Student: The target is an ERCC4 domain-containing protein, and the binder is a nanobody.

Target sequence: MLLISKKKGAMTNKYTVIQDTREQDGWFFSPYDRCEGMEVATMNTGDYTIKGYEEVVCIERKASVSELAMNLGRKKGPFQNEMERMKSFPFSFLILEFDMEHLLKYPEGSRVPNKSRSKVKVTGKYLLKCLMEFQIWYETKILFCGNKQNAFLVCNSIFKRLAELFNEESDDKKGYDRLDF

Starting nanobody: EVQVVESGGGLVQPGGSLRLSCAASGFSSTKRITLMAWYRQAPGNQHERVAIILYNGMAFYRDSVKGRFTISRDNAKNTGYLQMNSLKSEDTAVYYCATVIFDIYGARDTKLYWGQGTQVTVSS

The predicted pose of the binder on its target:
Amino acid sequence: MLLISKKKGAMTNKYTVIQDTREQDGWFFSPYDRCEGMEVATMNTGDYTIKGYEEVVCIERKASVSELAMNLGRKKGPFQNEMERMKSFPFSFLILEFDMEHLLKYPEGSRVPNKSRSKVKVTGKYLLKCLMEFQIWYETKILFCGNKQNAFLVCNSIFKRLAELFNEESDDKKGYDRLDF
Amino acid sequence: EVQVVESGGGLVQPGGSLRLSCAASGFSSTKRITLMAWYRQAPGNQHERVAIILYNGMAFYRDSVKGRFTISRDNAKNTGYLQMNSLKSEDTAVYYCATVIFDIYGARDTKLYWGQGTQVTVSS
Repeated sequence: MLLISKKKGAMTNKYTVIQDTREQDGWFFSPYDRCEGMEVATMNTGDYTIKGYEEVVCIERKASVSELAMNLGRKKGPFQNEMERMKSFPFSFLILEFDMEHLLKYPEGSRVPNKSRSKVKVTGKYLLKCLMEFQIWYETKILFCGNKQNAFLVCNSIFKRLAELFNEESDDKKGYDRLDF
Repeated sequence: EVQVVESGGGLVQPGGSLRLSCAASGFSSTKRITLMAWYRQAPGNQHERVAIILYNGMAFYRDSVKGRFTISRDNAKNTGYLQMNSLKSEDTAVYYCATVIFDIYGARDTKLYWGQGTQVTVSS
């Protein structure tokens, strides 16, 4: 008789990624190791989470400094509201596909829309100020990953560690109070 | 069908205590409650998450209730509890229990199952 269901470490360590339906050109989580793959579903907050833990885990991805600058200029209200919602998640991360140097040089090396005669008012120093305010006020963990590949690796590592944490047996707590985070 | 039922609400004076219960039923023994969460909503306000407890007992709290509220669960009874101490007038709200239920051997369900709510009123 074939074993159809194995009560194994596979269930304790595995995770399925949820990608928001609006995410474009994002990361691809194929079945490999502990990752069971990726499903697409509408998410109220964030771009990625772990299936079953949508109320606990929230990942926001920013692909470029220009994308972040648009969020903090033209879409400031909606983006601030998103960061505030992310504060309610025990594990929330803002993962950036660029490094600090790229951030601080903005708008250097960016394209200034020639259709618009408005001055670019969002600078690298302003962006850094806003990110630090988010970290202070909304407690979102901000990670400069430098590029898309490293951002994916960081996100996947976060998911692995969280799957381990969530599947820890109660004995591992030994009566100590959990840390607030 | 899955059912979630809250109880334990009531009227209490400031500084008092209440214990809310959340009982979940109507699902097969191959499933477990992966997490329970308590939400609250005061009239005219958006609902807010108050506390979360995972199957393994890890708990998380909204800052405004830390040190006053304690979430716990009895996995054998599929029941969770919210002990609310040192109650303040701003804790007045309808409290809702929400659960996520997984099949530990099969497909994962991401749906939240909500109770009907229980009123907590903190007033002199």

What does the binding site look like?

Tutor: It is mostly loops and helices. A hydrophobic patch, including target Y53, V56, P90, F91, L165 and F166, lies alongside the acidic E36, E54 and E55. The nanobody's CDR2 covers much of the patch, while CDR3 and some framework residues meet the acids. Numbering runs sequentially along each chain, without an antibody scheme. Every structure and effect here is computed by prediction rather than measured.

Student: Would L35T hurt how this binder sticks to the target?

Tutor: Yes, it's predicted to hurt, so the start remains our reference, the best design so far. Binder L35 in CDR1 only grazes target G52 and V56, yet the threonine mutant has no reliable pose. Such light contacts don't explain the loss, though leucine may help support the loop.

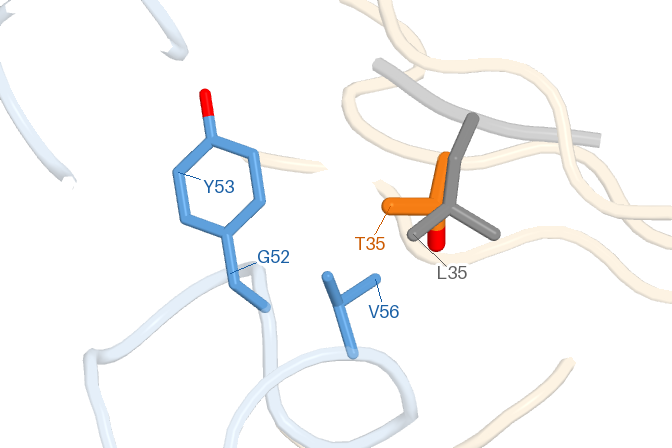
Binder replacement L35T near target G52, Y53 and V56, with the old side chain gray, the new one orange and target residues blue. Here and below, any dashes link polar atoms that lie close in one sampled model; the text follows the consensus of the predictions, so the two can differ.

Student: Does L112R make it a weaker binder?

Tutor: No, a stronger one is predicted, and this mutant becomes the reference. In CDR3, leucine rests against target E55, whereas arginine forms salt bridges with both E54 and E55. A positive charge plausibly suits that acidic pair better. The pose also shifts: binder R49 loses its salt bridge to E55, binder N56 loses a hydrogen bond to the target F166 backbone, and binder D63 escapes the like charge of target E139.

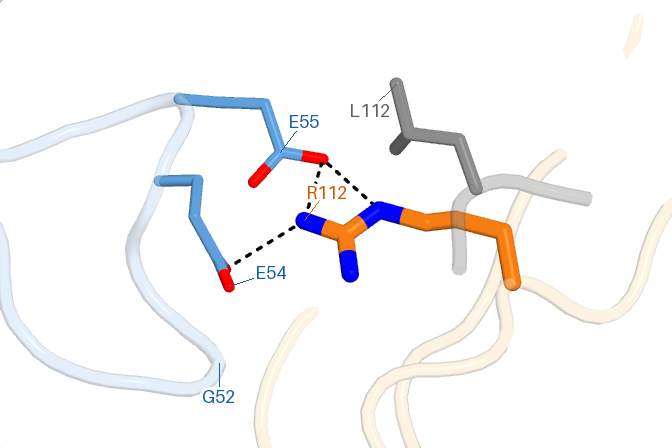
L112R beside target G52, E54 and E55.

Student: Is R32K with F60L an upgrade?

Tutor: No, a large predicted downgrade. Binder R32 in CDR1 just brushes target T12 and N167, while F60 in CDR2 lies against target P90 and F91. The mutant cannot be placed with confidence. Leucine may cover those two rings less well than phenylalanine, but the replacements aren't tested separately.

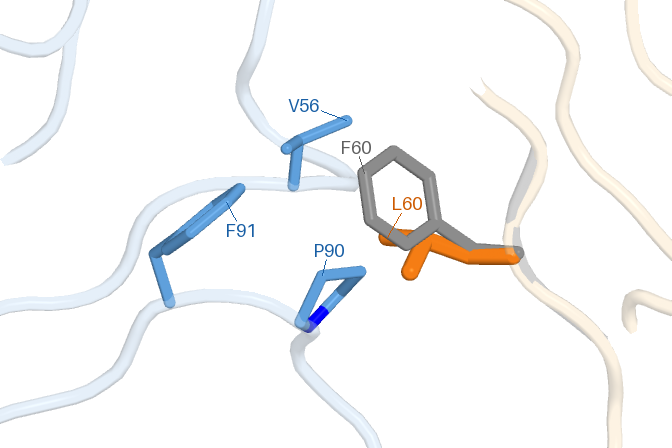
F60L laid onto the reference pose, near target V56, P90 and F91.

Student: How do G57Q and R112N together affect recognition of the target?

Tutor: Predicted recognition suffers badly. Binder position 57 in CDR2 makes no lasting contact as either residue. Neutral, shorter asparagine at 112 gives up both salt bridges to target E54 and E55, although binder R49 regains its own to E55. The lost bridges may contribute, but so may replacing a flexible glycine.

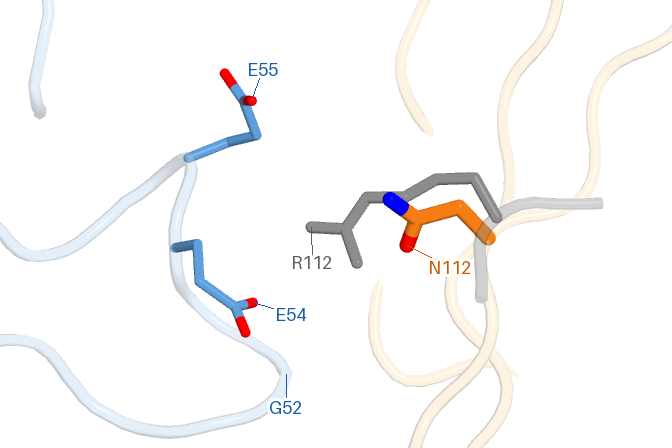
R112N beside target G52, E54 and E55.

Student: Can you tell me whether R32D with R108Y improves or worsens binding?

Tutor: It worsens predicted binding greatly. Binder R108 in CDR3 has a salt bridge to target E36, and its backbone hydrogen-bonds to target K51. Tyrosine cannot keep that bridge, and aspartate at 32 adds negative charge to a binder facing an acidic site. Either could matter, and no dependable pose emerges to show new contacts.

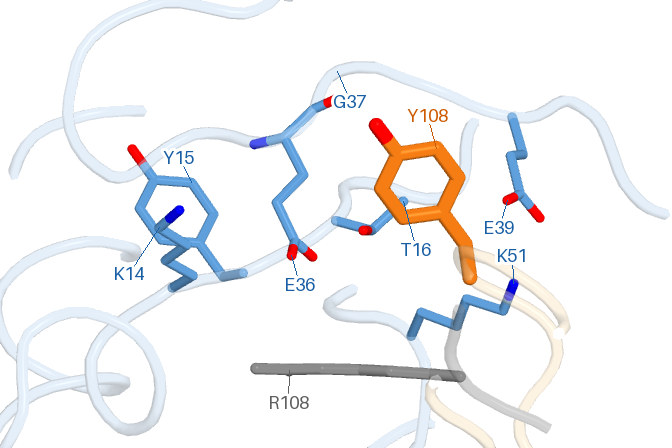
R108Y laid onto the reference pose, near target T16, E36 and K51.

Student: Would R32L with F60R hurt binding?

Tutor: Yes, it's predicted to hurt a lot, leaving the pose uncertain. Arginine would put a charge where the binder's phenyl ring meets nonpolar target P90 and F91, which looks a poor match. However, both mutants that alter F60 also alter R32, so we cannot divide the blame.

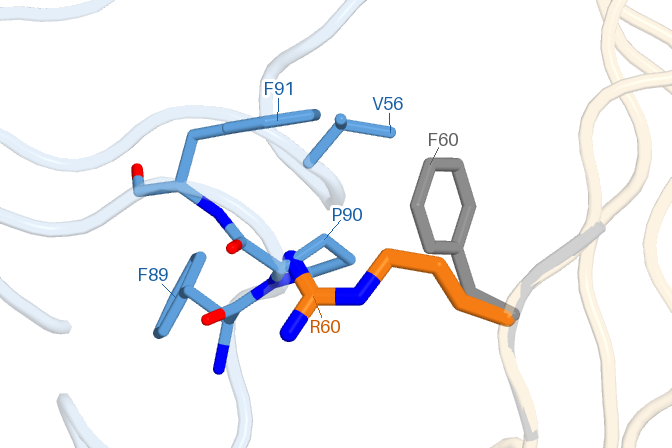
F60R laid onto the reference pose, near target V56, P90 and F91.

Student: Does G106S weaken this binder?

Tutor: Yes, it is predicted to be much weaker, so the reference still carries only L112R. Binder G106 in CDR3 has no persistent target contact, and the mutant has no trustworthy pose, so contacts offer no explanation. Glycine permits backbone angles that serine disfavors, which might matter in this version of the loop.

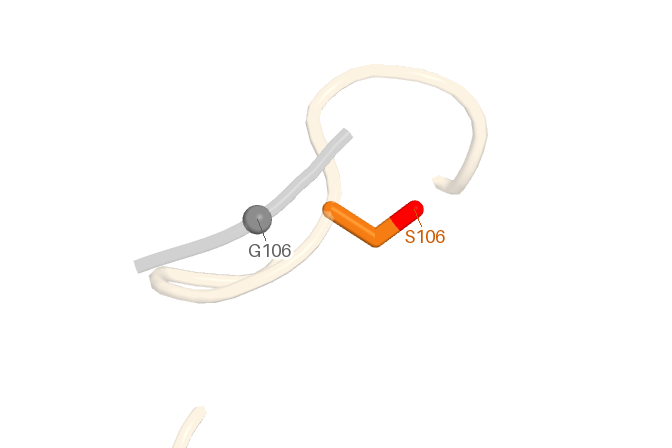
G106S laid onto the reference pose, with no target residue close enough to draw.

Student: Is G57Y with Y105R an upgrade?

Tutor: Yes, a predicted upgrade, and both replacements join the reference. Binder position 57 still has no regular partner on the target. In CDR3, position 105 trades a faint contact with target M11 for an equally faint one with K14. These contacts don't account for the gain.

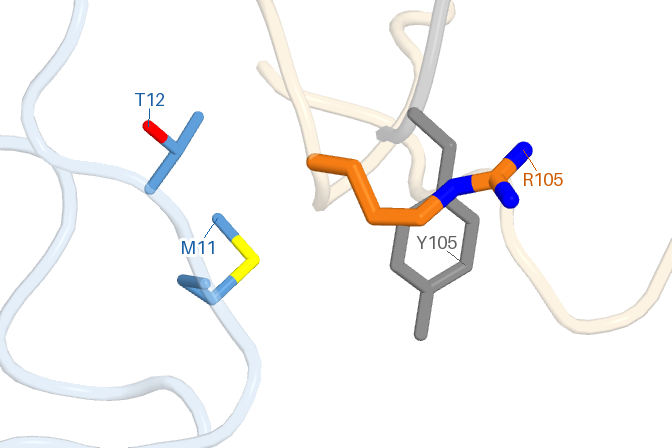
Y105R near target M11 and T12.

Student: What does L54Y do to recognition?

Tutor: Recognition is expected to suffer severely. Binder L54 in CDR2 nestles against target F166 in the hydrophobic patch, and with tyrosine no convincing pose is found. The larger ring and its polar hydroxyl probably fit poorly in a space that suits leucine.

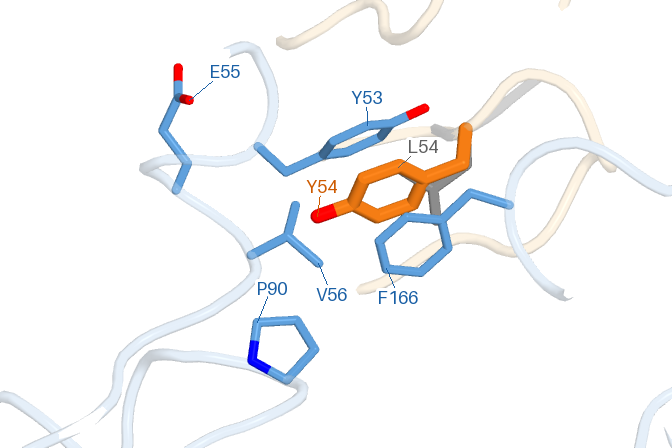
L54Y laid onto the reference pose, near target Y53, V56 and F166.

Student: Does F102G with G106S improve or worsen binding?

Tutor: It improves predicted binding, and this mutant becomes the reference. In CDR3, F102 skims target T12 and N167, and glycine drops those contacts. Position 106, which by now lightly touches target E36, gains a hydrogen bond to it as serine. The pose shifts, so binder R32 hydrogen-bonds to target N167 and binder Y57 settles against target D172, while the backbone of binder R108 loses a hydrogen bond to E36.

Recall that G106S alone fares very badly in an earlier reference. Glycine at 102 may give the loop the freedom to use serine, but positions 57 and 105 also differ between the two backgrounds.

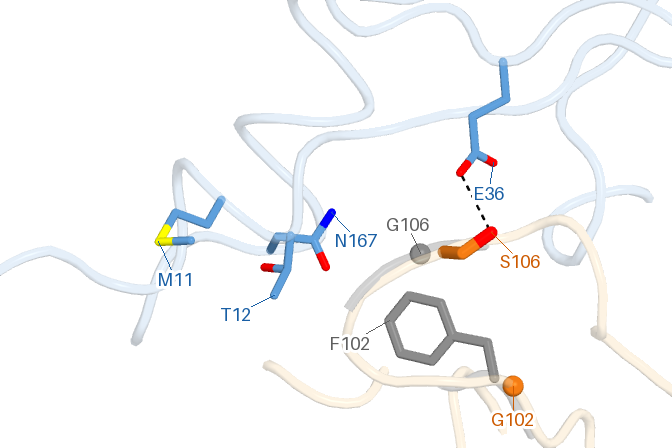
F102G and G106S near target M11, T12, E36 and N167.

Student: Would Y57F with Y61W hurt how it sticks?

Tutor: No, the prediction shows no real effect, and the reference stays. Binder position 57 exchanges its packing against target D172 for a glancing contact with G175. Position 61 in CDR2 has no stable contact as either aromatic residue. The Y57 hydroxyl seems dispensable.

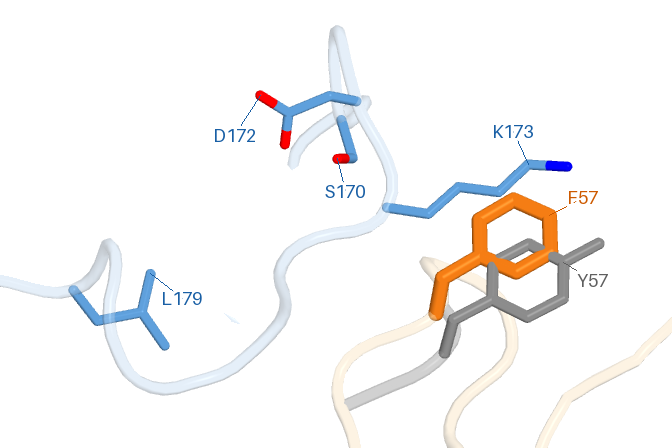
Y57F near target S170, D172 and K173.

Student: Does R105Y make it a weaker binder?

Tutor: No, predicted binding is essentially unchanged, so R105 stays. The arginine makes marginal contacts with target M11, K14 and E36, and tyrosine does the same while adding T12. Binder Y57 also comes off target D172. In this background, position 105 doesn't appear to need a charge.

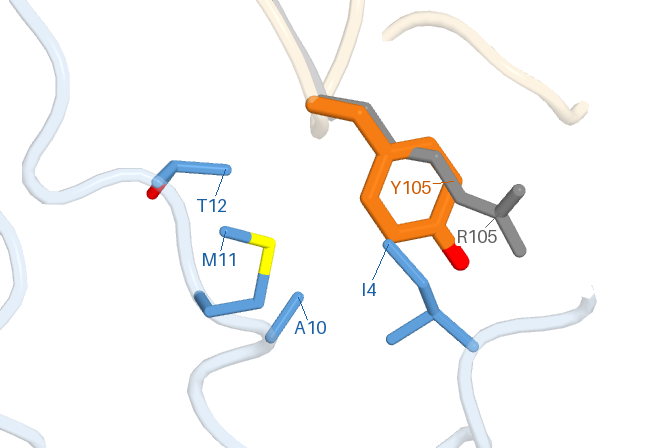
R105Y near target A10, M11 and T12.

Student: Is N56S with S106D an upgrade?

Tutor: No, a predicted downgrade. Binder N56 in CDR2 hydrogen-bonds to the target L165 backbone and leans on F166, while the shorter serine hardly reaches either. At 106, aspartate replaces the hydrogen bond to target E36 with a close approach of two negative charges. Both changes could cost something. The pose shifts, and new packing of binder Y55 against target E169 and binder R108 against target T16 apparently doesn't compensate.

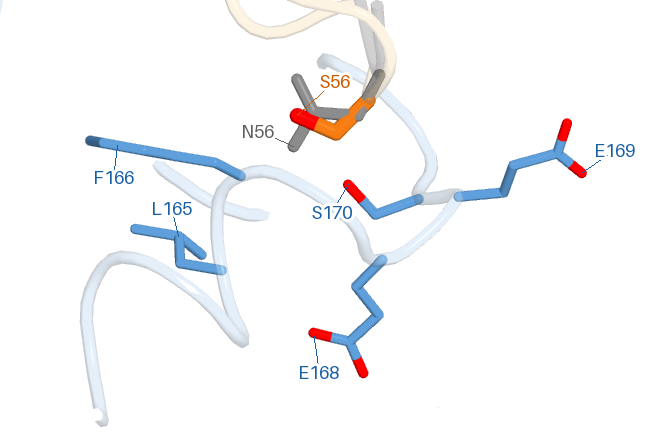
N56S near target L165, F166 and E168.

Student: How does L54Y affect recognition in the current reference?

Tutor: Predicted recognition again suffers severely. Binder L54 now sits against both target Y53 and F166, and the tyrosine mutant again lacks a reliable pose. The same result from a single replacement in two backgrounds strengthens the inference that space here is tight.

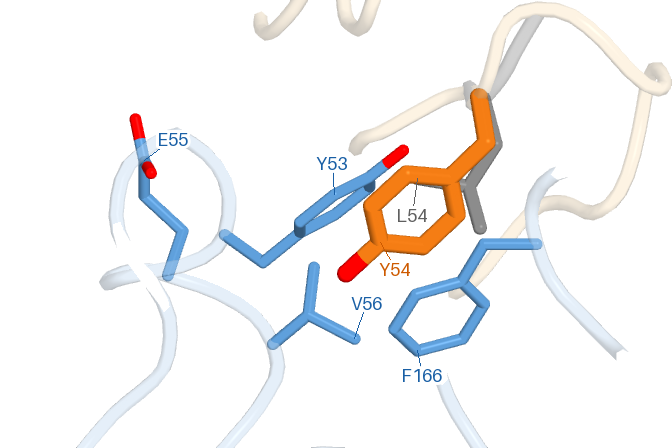
L54Y laid onto the current reference pose, near target Y53, V56 and F166.

Student: Can you tell me whether R108Q with R112P improves or worsens binding?

Tutor: Neither; it looks neutral in the prediction, so the reference stays. Glutamine at binder 108 loses the hydrogen bond to the target E36 backbone but keeps the packing there and its own backbone bond to target K51. Proline at 112 loses both salt bridges, while the pose shifts and binder R49 regains its bridge to target E55. That may compensate in part, though the same bridge doesn't rescue the R112N mutant. Evidently R112 isn't essential in every setting.

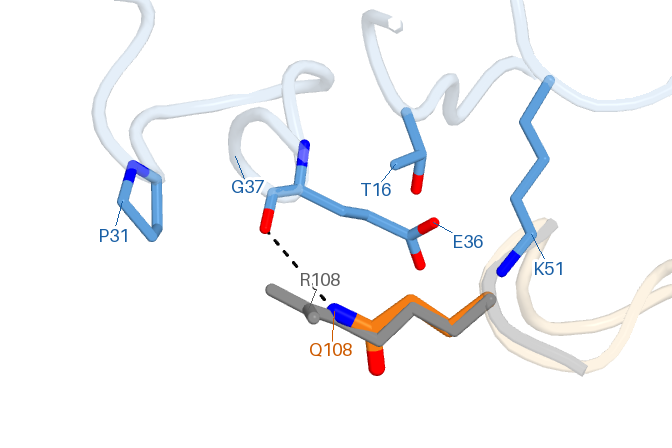
R108Q near target T16, E36 and K51.

Student: Would A107Y with R112D hurt binding?

Tutor: Yes, it's predicted to hurt. In CDR3, tyrosine at 107 keeps alanine's backbone hydrogen bond to target E36, adds packing against K14 and Y53, and hydrogen-bonds to Y53 and N167. Aspartate at 112 loses the bridges to target E54 and E55, though binder R49 again pairs with E55. A negative charge near those acids may outweigh the added contacts, but tyrosine's own effect is unknown.

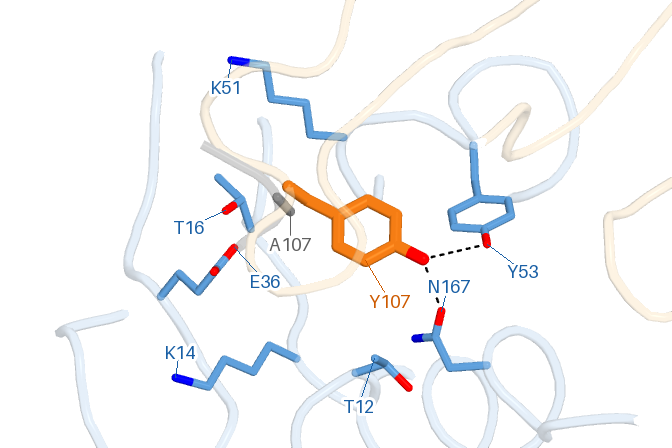
A107Y near target K14, E36, Y53 and N167.

Student: Does Y57G weaken the binder?

Tutor: No, modelled binding is about the same, and the reference keeps Y57. Glycine gives up the packing against target D172, which therefore seems to add little. G57Y and Y105R help as a pair earlier, yet either can now be reversed alone at no clear cost.

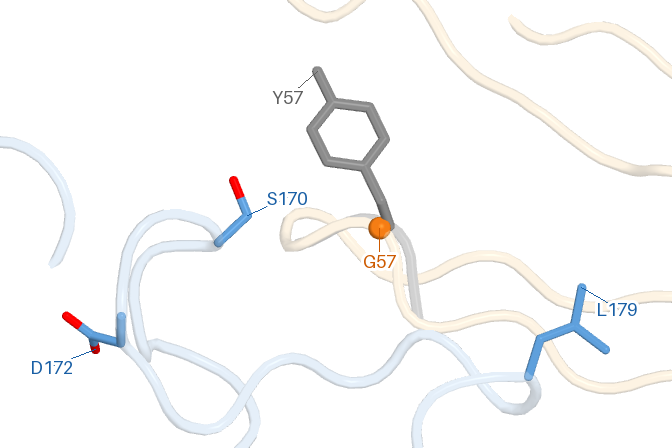
Y57G near target S170, D172 and L179.

Student: Which design comes out best overall?

Tutor: The one carrying G57Y, F102G, Y105R, G106S and L112R. It is predicted to bind far better than the start, with a confidently modelled interface.

Its sequence: EVQVVESGGGLVQPGGSLRLSCAASGFSSTKRITLMAWYRQAPGNQHERVAIILYNYMAFYRDSVKGRFTISRDNAKNTGYLQMNSLKSEDTAVYYCATVIGDIRSARDTKRYWGQGTQVTVSS

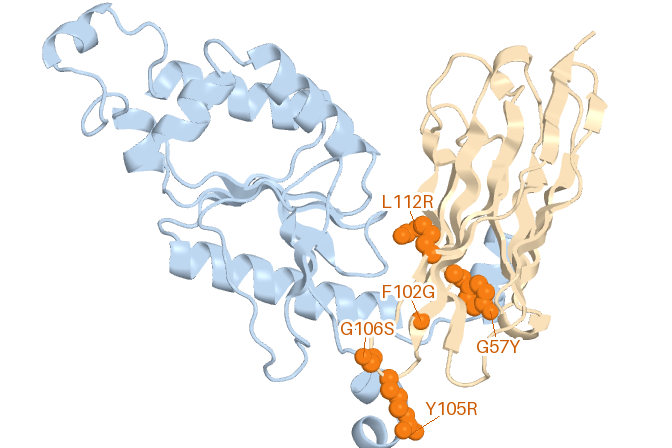
The whole final complex, with the target pale blue, the binder pale orange and side chains that differ from the start as orange spheres.

Student: So what does this target want from a binder?

Tutor: The predictions favor close-fitting nonpolar side chains over the hydrophobic patch: binder L35 against target Y53, binder L54 against target Y53 and F166, and binder F60 against target P90 and F91, supported by binder I52 and M58. Nearby, binder R32 and N56 supply hydrogen bonds. The evidence for keeping R32, N56 and F60 comes only from paired replacements.

Toward the acids, they favor positive charge or neutral hydrogen bonding. Arginine at binder 112 beats leucine beside target E54 and E55. Serine at binder 106 suits target E36, though its benefit appears only alongside G102, and a long polar side chain at binder 108 maintains packing there. Binder positions 57 and 105 look tolerant in the final background.

The predictions argue against tyrosine at binder 54 and threonine at 35 and, less directly, against acidic side chains at 106 or 112, where the target is already negative.